# A nanobody against ribosomal protein uS17

Target, small ribosomal subunit protein uS17: MEARNLRKTRTGVVTSNKMEKTITVAVERKVKHPIYGKFVKKTTKFHAHDDKNECSIGDIVKIMETRPLSKTKRWRLVEVVEKVK

Starting nanobody: DVQLVESGGGLVQPGGSLRLSCAASGDVGIILSMGWYRQAPGKQRELVATINLLGYTRYADSVKGRFTISRDNAKNTVYLQMNSLRPEDTAVYYCNALELDDDDRITYYWGQGTLVTVSS

Backbone model:
Amino acid sequence: MEARNLRKTRTGVVTSNKMEKTITVAVERKVKHPIYGKFVKKTTKFHAHDDKNECSIGDIVKIMETRPLSKTKRWRLVEVVEKVK
Amino acid sequence: DVQLVESGGGLVQPGGSLRLSCAASGDVGIILSMGWYRQAPGKQRELVATINLLGYTRYADSVKGRFTISRDNAKNTVYLQMNSLRPEDTAVYYCNALELDDDDRITYYWGQGTLVTVSS
Repeated sequence: MEARNLRKTRTGVVTSNKMEKTITVAVERKVKHPIYGKFVKKTTKFHAHDDKNECSIGDIVKIMETRPLSKTKRWRLVEVVEKVK
Repeated sequence: DVQLVESGGGLVQPGGSLRLSCAASGDVGIILSMGWYRQAPGKQRELVATINLLGYTRYADSVKGRFTISRDNAKNTVYLQMNSLRPEDTAVYYCNALELDDDDRITYYWGQGTLVTVSS
């Protein structure tokens, strides 16, 4: 099943690359506080496939939702926006 | 739109110190990274230091151990502490920021530049 044209993207910072071809990406976004109504920042971590093992911890990357590549991964690396090294 | 306001440049003797500041203002989304680049006359603009939203830093080899980048998350402000300054550090220093907007688009912003002169 293809999810073309409805694929979600996320941009964040790589926090782990210890597993082969797998990165953990921390994504920050602004959400409205349900009680006070002001915006606060919330961080969520995603696991993504990095087929070439090209990411380092600290890199800013874009990931895209995709068909499961394995039992545990539903995102893949699309772009390395900024290298830390 | 985001505006970057730089300050802290000036004339300093070799071995001295300066602290640069850069504040992002306006309709600011998520600042993924802030940093400093510099350009000396007749040279290309080069990276000096960056710091991202989780505090990971990168430094040019030429400034490691002498310069320290830091940020104040609440103020969307980045600082560059420049110690043990040398004449070859003379350049216009530019702040930049990478902003992620609500549509997941990345925009690069640049400051006006602040001159740092290291001379006797």

## The site

Numbering is sequential along each chain, not an antibody scheme, and every swap is in the binder. The site was mostly β-strand surface, with hydrophobic V13 and I60 among polar and charged residues. Initially, CDR1 reached target T11, E28 to K30, K41, I60 and E82. CDR2 covered target V13, I57 and G58 and approached the C-terminus, while CDR3 met target T11 and V81. All structures and binding effects here were inferred by computation, not observed.

## CDR1 and the V13 surface

Against the starting design, S33G, L54N, Y56F and L100F together likely lost heavily on binding. No reliable pose emerged. Binder S33 had hydrogen-bonded to target E82, L54 and Y56 had covered target V13, and L100 had met target T11. Glycine lacks the hydroxyl and asparagine is polar, but no single cause was isolated.

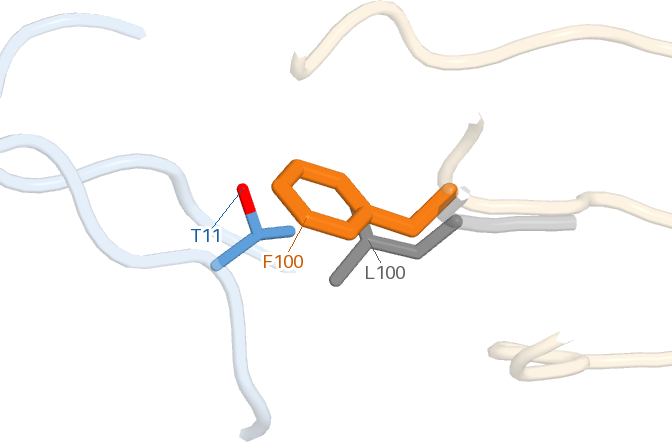
L100F near target T11, laid onto the earlier pose, with old side chains gray, new ones orange and target residues blue. Each close-up shows one of several predicted models, with close polar atoms joined by dashes; only those that persist from model to model count as bonds in the text.

With V28I and G29Q, the binder's predicted hold tightened, making this the running best. Position 28 kept its backbone hydrogen bond to target K30, and position 29 still only grazed that lysine, so local contacts explained little. Farther away, binder D104 gained contacts with target T9, R10 and the T11 backbone.

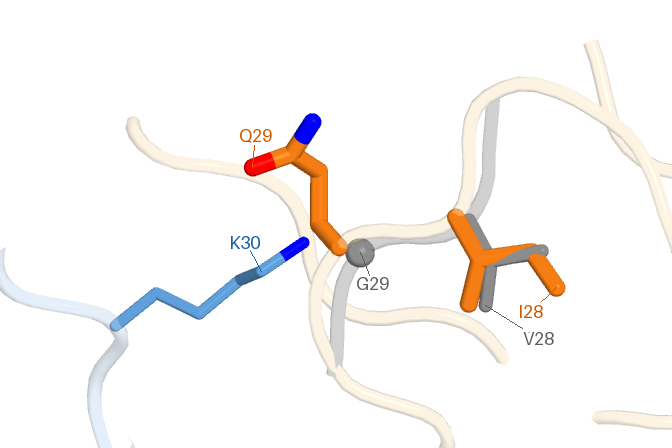
V28I and G29Q beside target K30.

The next variant combined L53I, Y56F, E99D and I106L, and its computed binding was on par with the running best, which stayed. Binder I53 kept target E28 but left V13. F56 retained the tyrosine's contacts with target V13, I57 and G58, suggesting the hydroxyl was dispensable. L106 still met target V81, and position 99 stayed clear of the target.

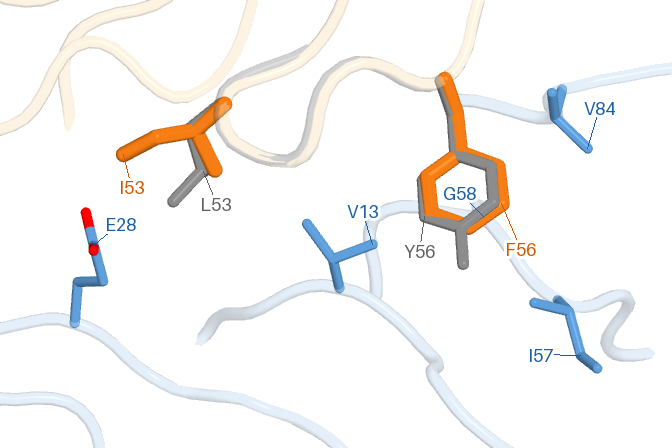
Y56F and L53I with target V13, E28, I57 and G58.

In the L54I, Y56W, L100F and D104G variant, the modelled bond with the target was far weaker than in the running best. The pose was unresolved. Glycine could not supply binder D104's hydrogen bonds to target T9 and T11, and larger side chains at 56 and 100 may have crowded the interface.

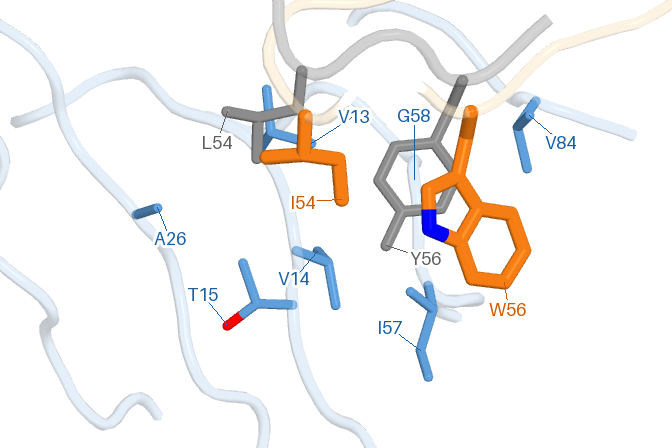
Y56W and L54I near target V13, I57 and G58.

## Around I60 and E82

With L32D and R58Y present, the binder's hold was expected to loosen sharply. No dependable pose remained. Binder L32 had rested against target T11 and I60, and R58 against target V84. Burying a carboxylate beside isoleucine is costly, which made L32D a plausible, unproven culprit.

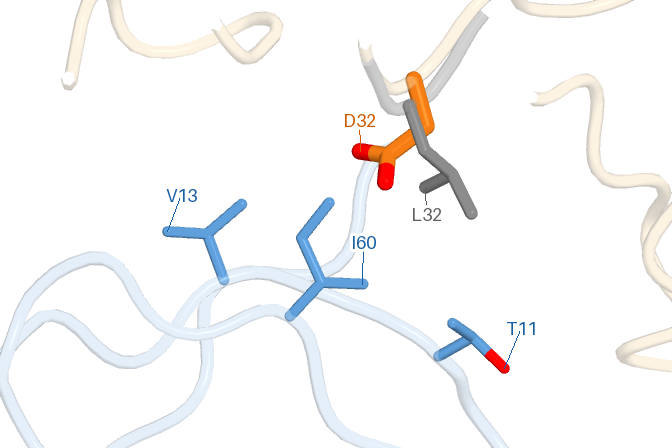
L32D, laid onto the earlier pose, near target T11, V13 and I60.

Carrying Q29G, S33R, T57Y and L100V, the modelled complex appeared more stable and became the running best. Binder R33 replaced serine's hydrogen bond to target E82 with a salt bridge and also lay against target I60. Arginine suits such a spot, having a nonpolar stem and a charged tip, and probably contributed. Binder G29 and Y57 remained peripheral, while V100 drew back from target T11.

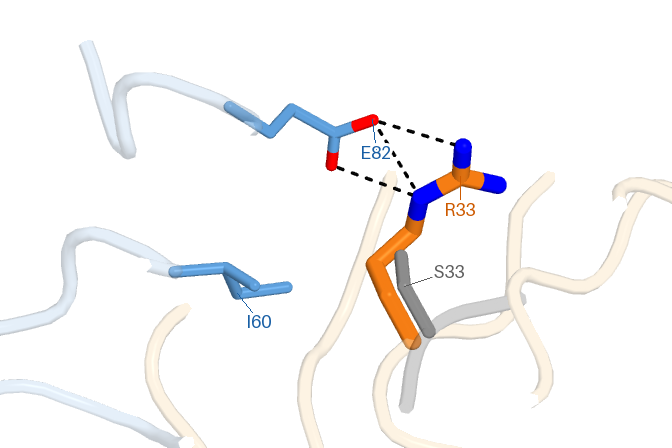
S33R with target I60 and E82.

## CDR3 and the T9 to T11 strand

Against the running best, G29A, R33G, L53Y and D104H likely lost by a wide margin. Binder G33 gave up target I60 and E82. H104 engaged target R10 but lost aspartate's hydrogen bonds to target T9 and T11 and its salt bridge to K62. New hydrogen bonds, from binder A29 to target K30 and Y53 to the target A26 backbone, apparently could not compensate.

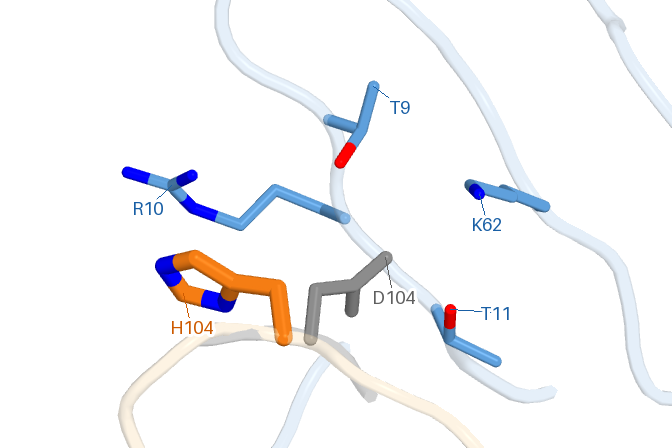
D104H with target T9, R10, T11 and K62.

With D104N and I106T, the predicted hold was essentially unchanged, and neither swap was kept. Binder N104 preserved the hydrogen bonds to target T9 and T11 without the K62 salt bridge, suggesting that shape and hydrogen bonding mattered more than charge. T106 left target V81, while binder Y108 gained a hydrogen bond to target E82, possibly offsetting the losses.

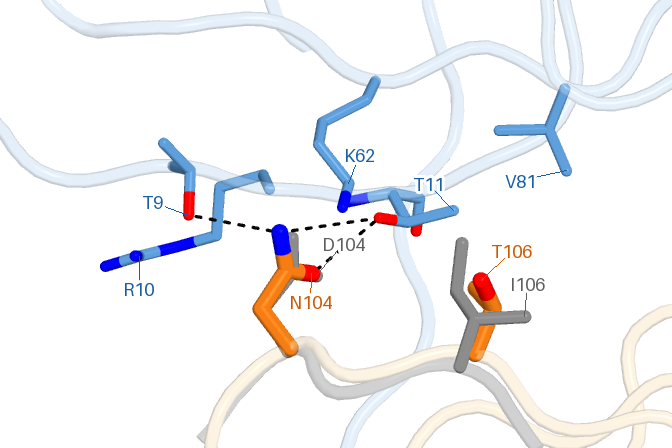
D104N and I106T with target T9, T11, K62 and V81.

For the G29D, I30S, L54M and D104F variant, computed binding was far weaker than that of the running best. Binder F104 lay against target R10, T11 and V27, but its ring could not replace the hydrogen bonds. S30 lost isoleucine's packing against target E28, R29 and K41. Binder D29 reached target K41 and M54 added target T15, evidently too little in return.

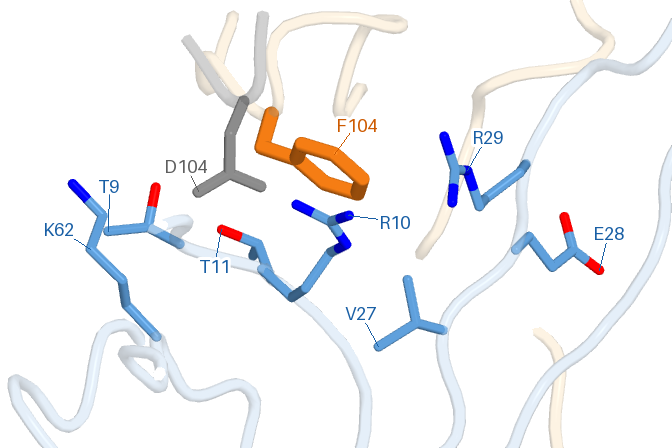
D104F with target T9, R10, T11, V27 and K62.

## CDR2 and the C-terminal edge

In the L53I, Y56F, E99D and Y108R variant, the predicted bond was stronger, and it became the running best. Binder Y108 had only brushed target V81 and E82, whereas R108 hydrogen-bonded to the V81 backbone and formed a salt bridge with E82. Binder I53 sat loosely, F56 kept target I57 and G58 but left V13, and D99 stayed out of contact. Those three swaps had appeared in an earlier tie, which pointed to Y108R, though the background differed.

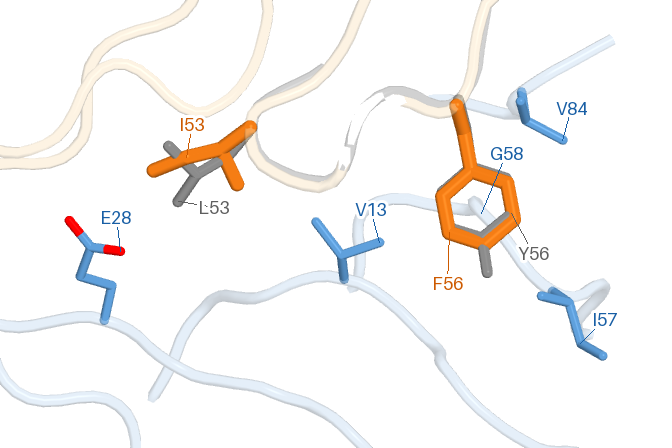
Y56F and L53I with target V13, E28, I57 and G58.

Once L32D, F56L, D102Q and D104L were present, the hold was expected to loosen greatly. The binder could not be placed reliably. The swaps put charge where binder L32 had met target I60, removed the ring beside target I57 and G58, and stripped D104's polar group. Binder D102 had made no lasting contact.

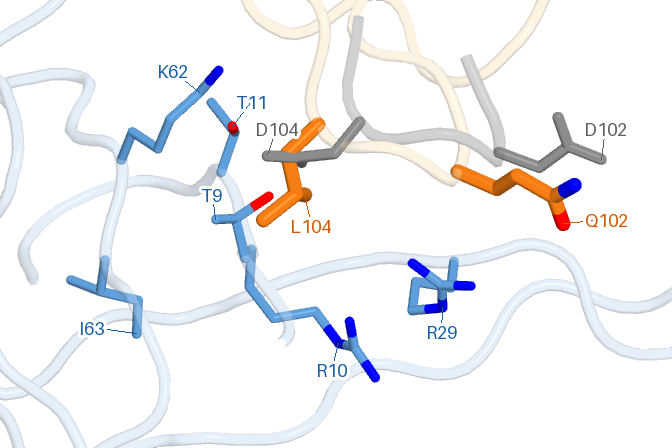
D104L and D102Q, laid onto the earlier pose, near target T9, R10, T11 and K62.

Carrying G29E, I53L, R58Q and L98N, the modelled complex appeared far less stable than the running best. Binder E29 lost the backbone hydrogen bond to target K30, N98 lost leucine's contact with target E82, and Q58 shifted from target K85 to V84. L53 changed little. The D104 salt bridge and R108 backbone bond also disappeared, so the damage may have been spread across the interface.

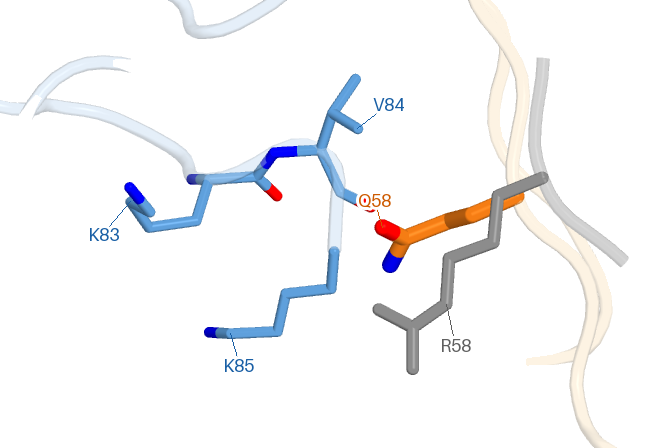
R58Q with target K83, V84 and K85.

Against the running best, G29F, N52G, I53H and F56I likely lost badly on binding. Binder G52 surrendered asparagine's contact with target V13 and its hydrogen bond to the target G58 backbone, and binder L54 also left V13. F29 kept its bond to target K30, H53 hydrogen-bonded to target E28 and I56 added target T15, yet CDR2 had seemingly lost an anchor.

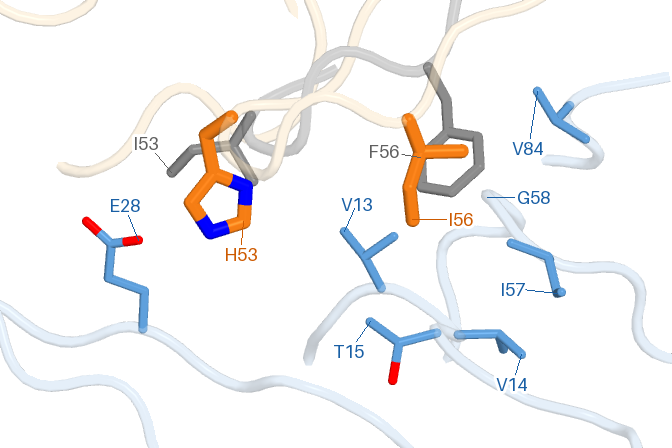
F56I and I53H with target V13, T15, E28, I57 and G58.

With N52F and I53R, the predicted hold loosened. Binder F52 met target I60 and V84 instead of V13 and the G58 backbone. R53 formed a salt bridge with target E28 but came close to target K41, whose like charge may have cancelled the benefit.

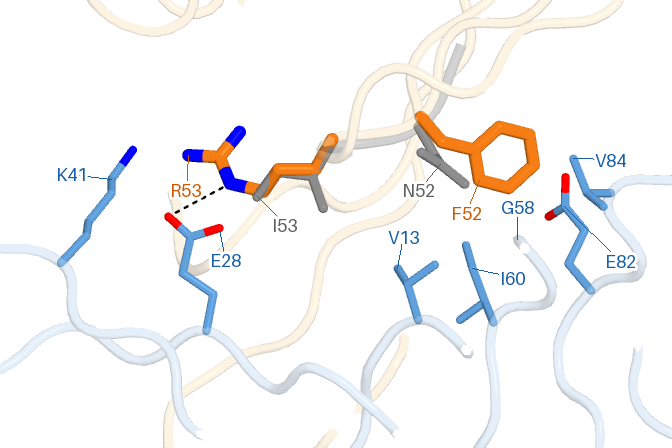
N52F and I53R with target V13, E28, K41, G58, I60 and V84.

## E82 and the T11 to V13 stretch

For R33G, I53M, F56Y and D99E, computed binding was weaker than that of the running best. Binder M53 and Y56 both lay against target V13, and E99 remained uninvolved. However, G33 lost target I60 and the E82 salt bridge, and binder R108 lost the target V81 backbone. Better cover of V13 apparently did not repay that.

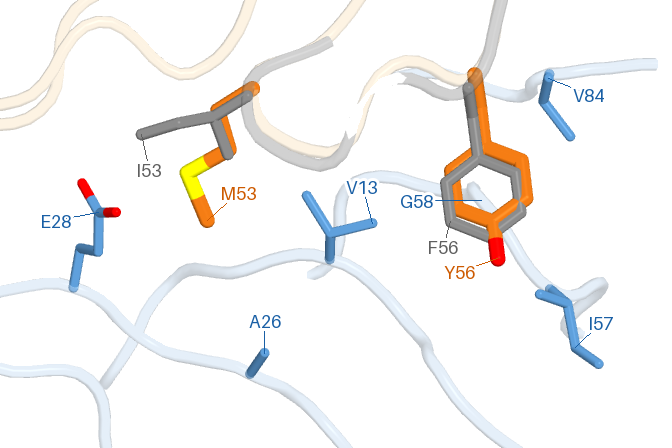
F56Y and I53M with target V13, E28, I57 and G58.

In the L98H and I106M variant, the modelled bond was weaker than in the running best. Binder H98 traded packing for a hydrogen bond to target E82, and M106 kept target V81 but left T11. Binder G29, D104 and R108 lost polar links to target K30, K62 and V81 respectively, suggesting a small shift in seating.

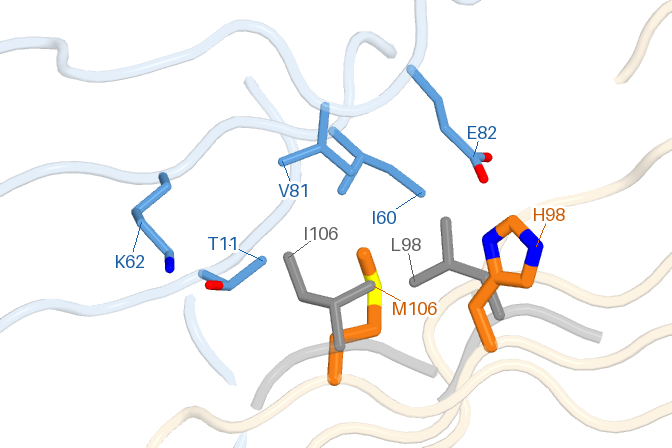
I106M and L98H with target T11, K62, V81 and E82.

With G29D, L32F, L54V and R108Y present, the hold was expected to loosen markedly. Binder F32 exchanged target I60 for G12, perhaps fitting less well than leucine. Y108 forfeited the polar links to target V81 and E82, and D29 lost the backbone bond to target K30. V54 still met target V13.

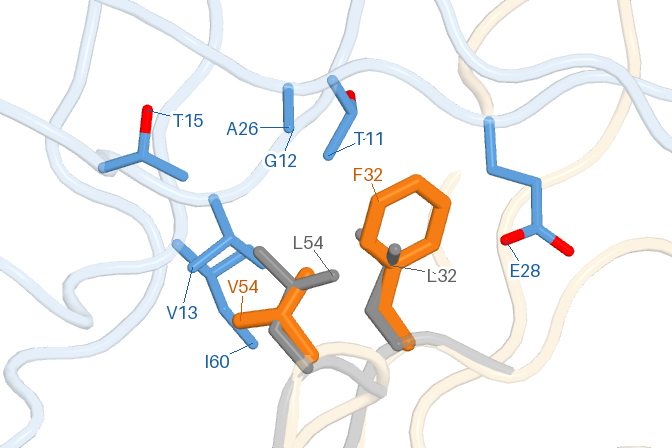
L32F and L54V with target T11, G12, V13 and I60.

Carrying R33S, I53M, F56Y and R108Y, the modelled complex appeared less stable than the running best. Binder M53 rested against target V13 and E28, and Y56 kept target I57 and G58. But S33 offered target E82 only a hydrogen bond, and Y108 merely skimmed target V81. Leaving E82 without an arginine partner was the likeliest cause.

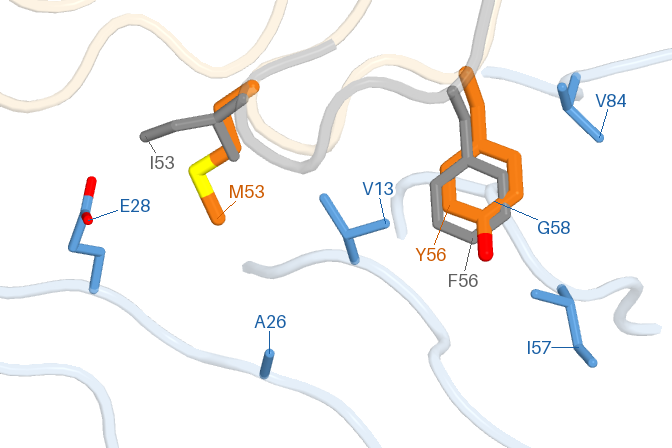
F56Y and I53M with target V13, E28, I57 and G58.

## What the target wants

The best design overall carried V28I, S33R, L53I, Y56F, T57Y, E99D, L100V and Y108R. Its predicted binding was far stronger than at the start, with a confidently modelled interface.

Final nanobody: DVQLVESGGGLVQPGGSLRLSCAASGDIGIILRMGWYRQAPGKQRELVATINILGFYRYADSVKGRFTISRDNAKNTVYLQMNSLRPEDTAVYYCNALDVDDDDRITRYWGQGTLVTVSS

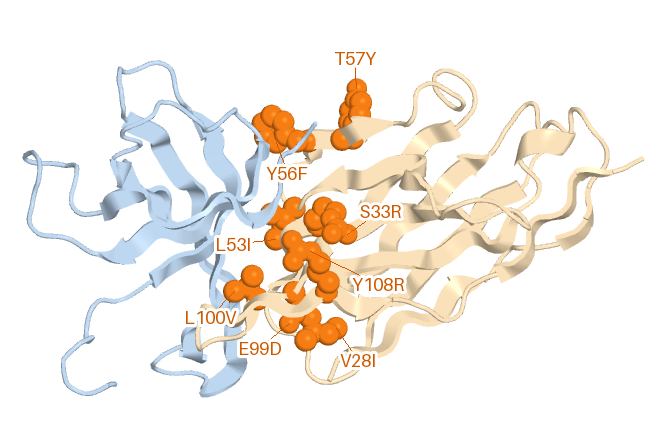
The final complex, target pale blue and binder pale orange, with side chains changed from the start as orange spheres.

The predictions favor arginines at binder 33 and 108, pairing with target E82 while also reaching target I60 and the V81 backbone, respectively. At binder 104 they favor a short hydrogen-bonding side chain for target T9 and T11: aspartate, which also paired with target K62, or asparagine. Binder N52 supplied the link to the target G58 backbone.

Around these, they favor aliphatic binder residues: I30 against target E28 to K30 and K41, L32 against T11 and I60, L54 against V13, L98 beside E82 and I106 against T11 and V81. Phenylalanine or tyrosine at binder 56 suited target I57 and G58.

They disfavor aspartate at binder 32, glycine at 33, phenylalanine at 100, and losing the hydrogen bonds at 52 or 104. Since swaps always came in groups, these preferences remain inferences.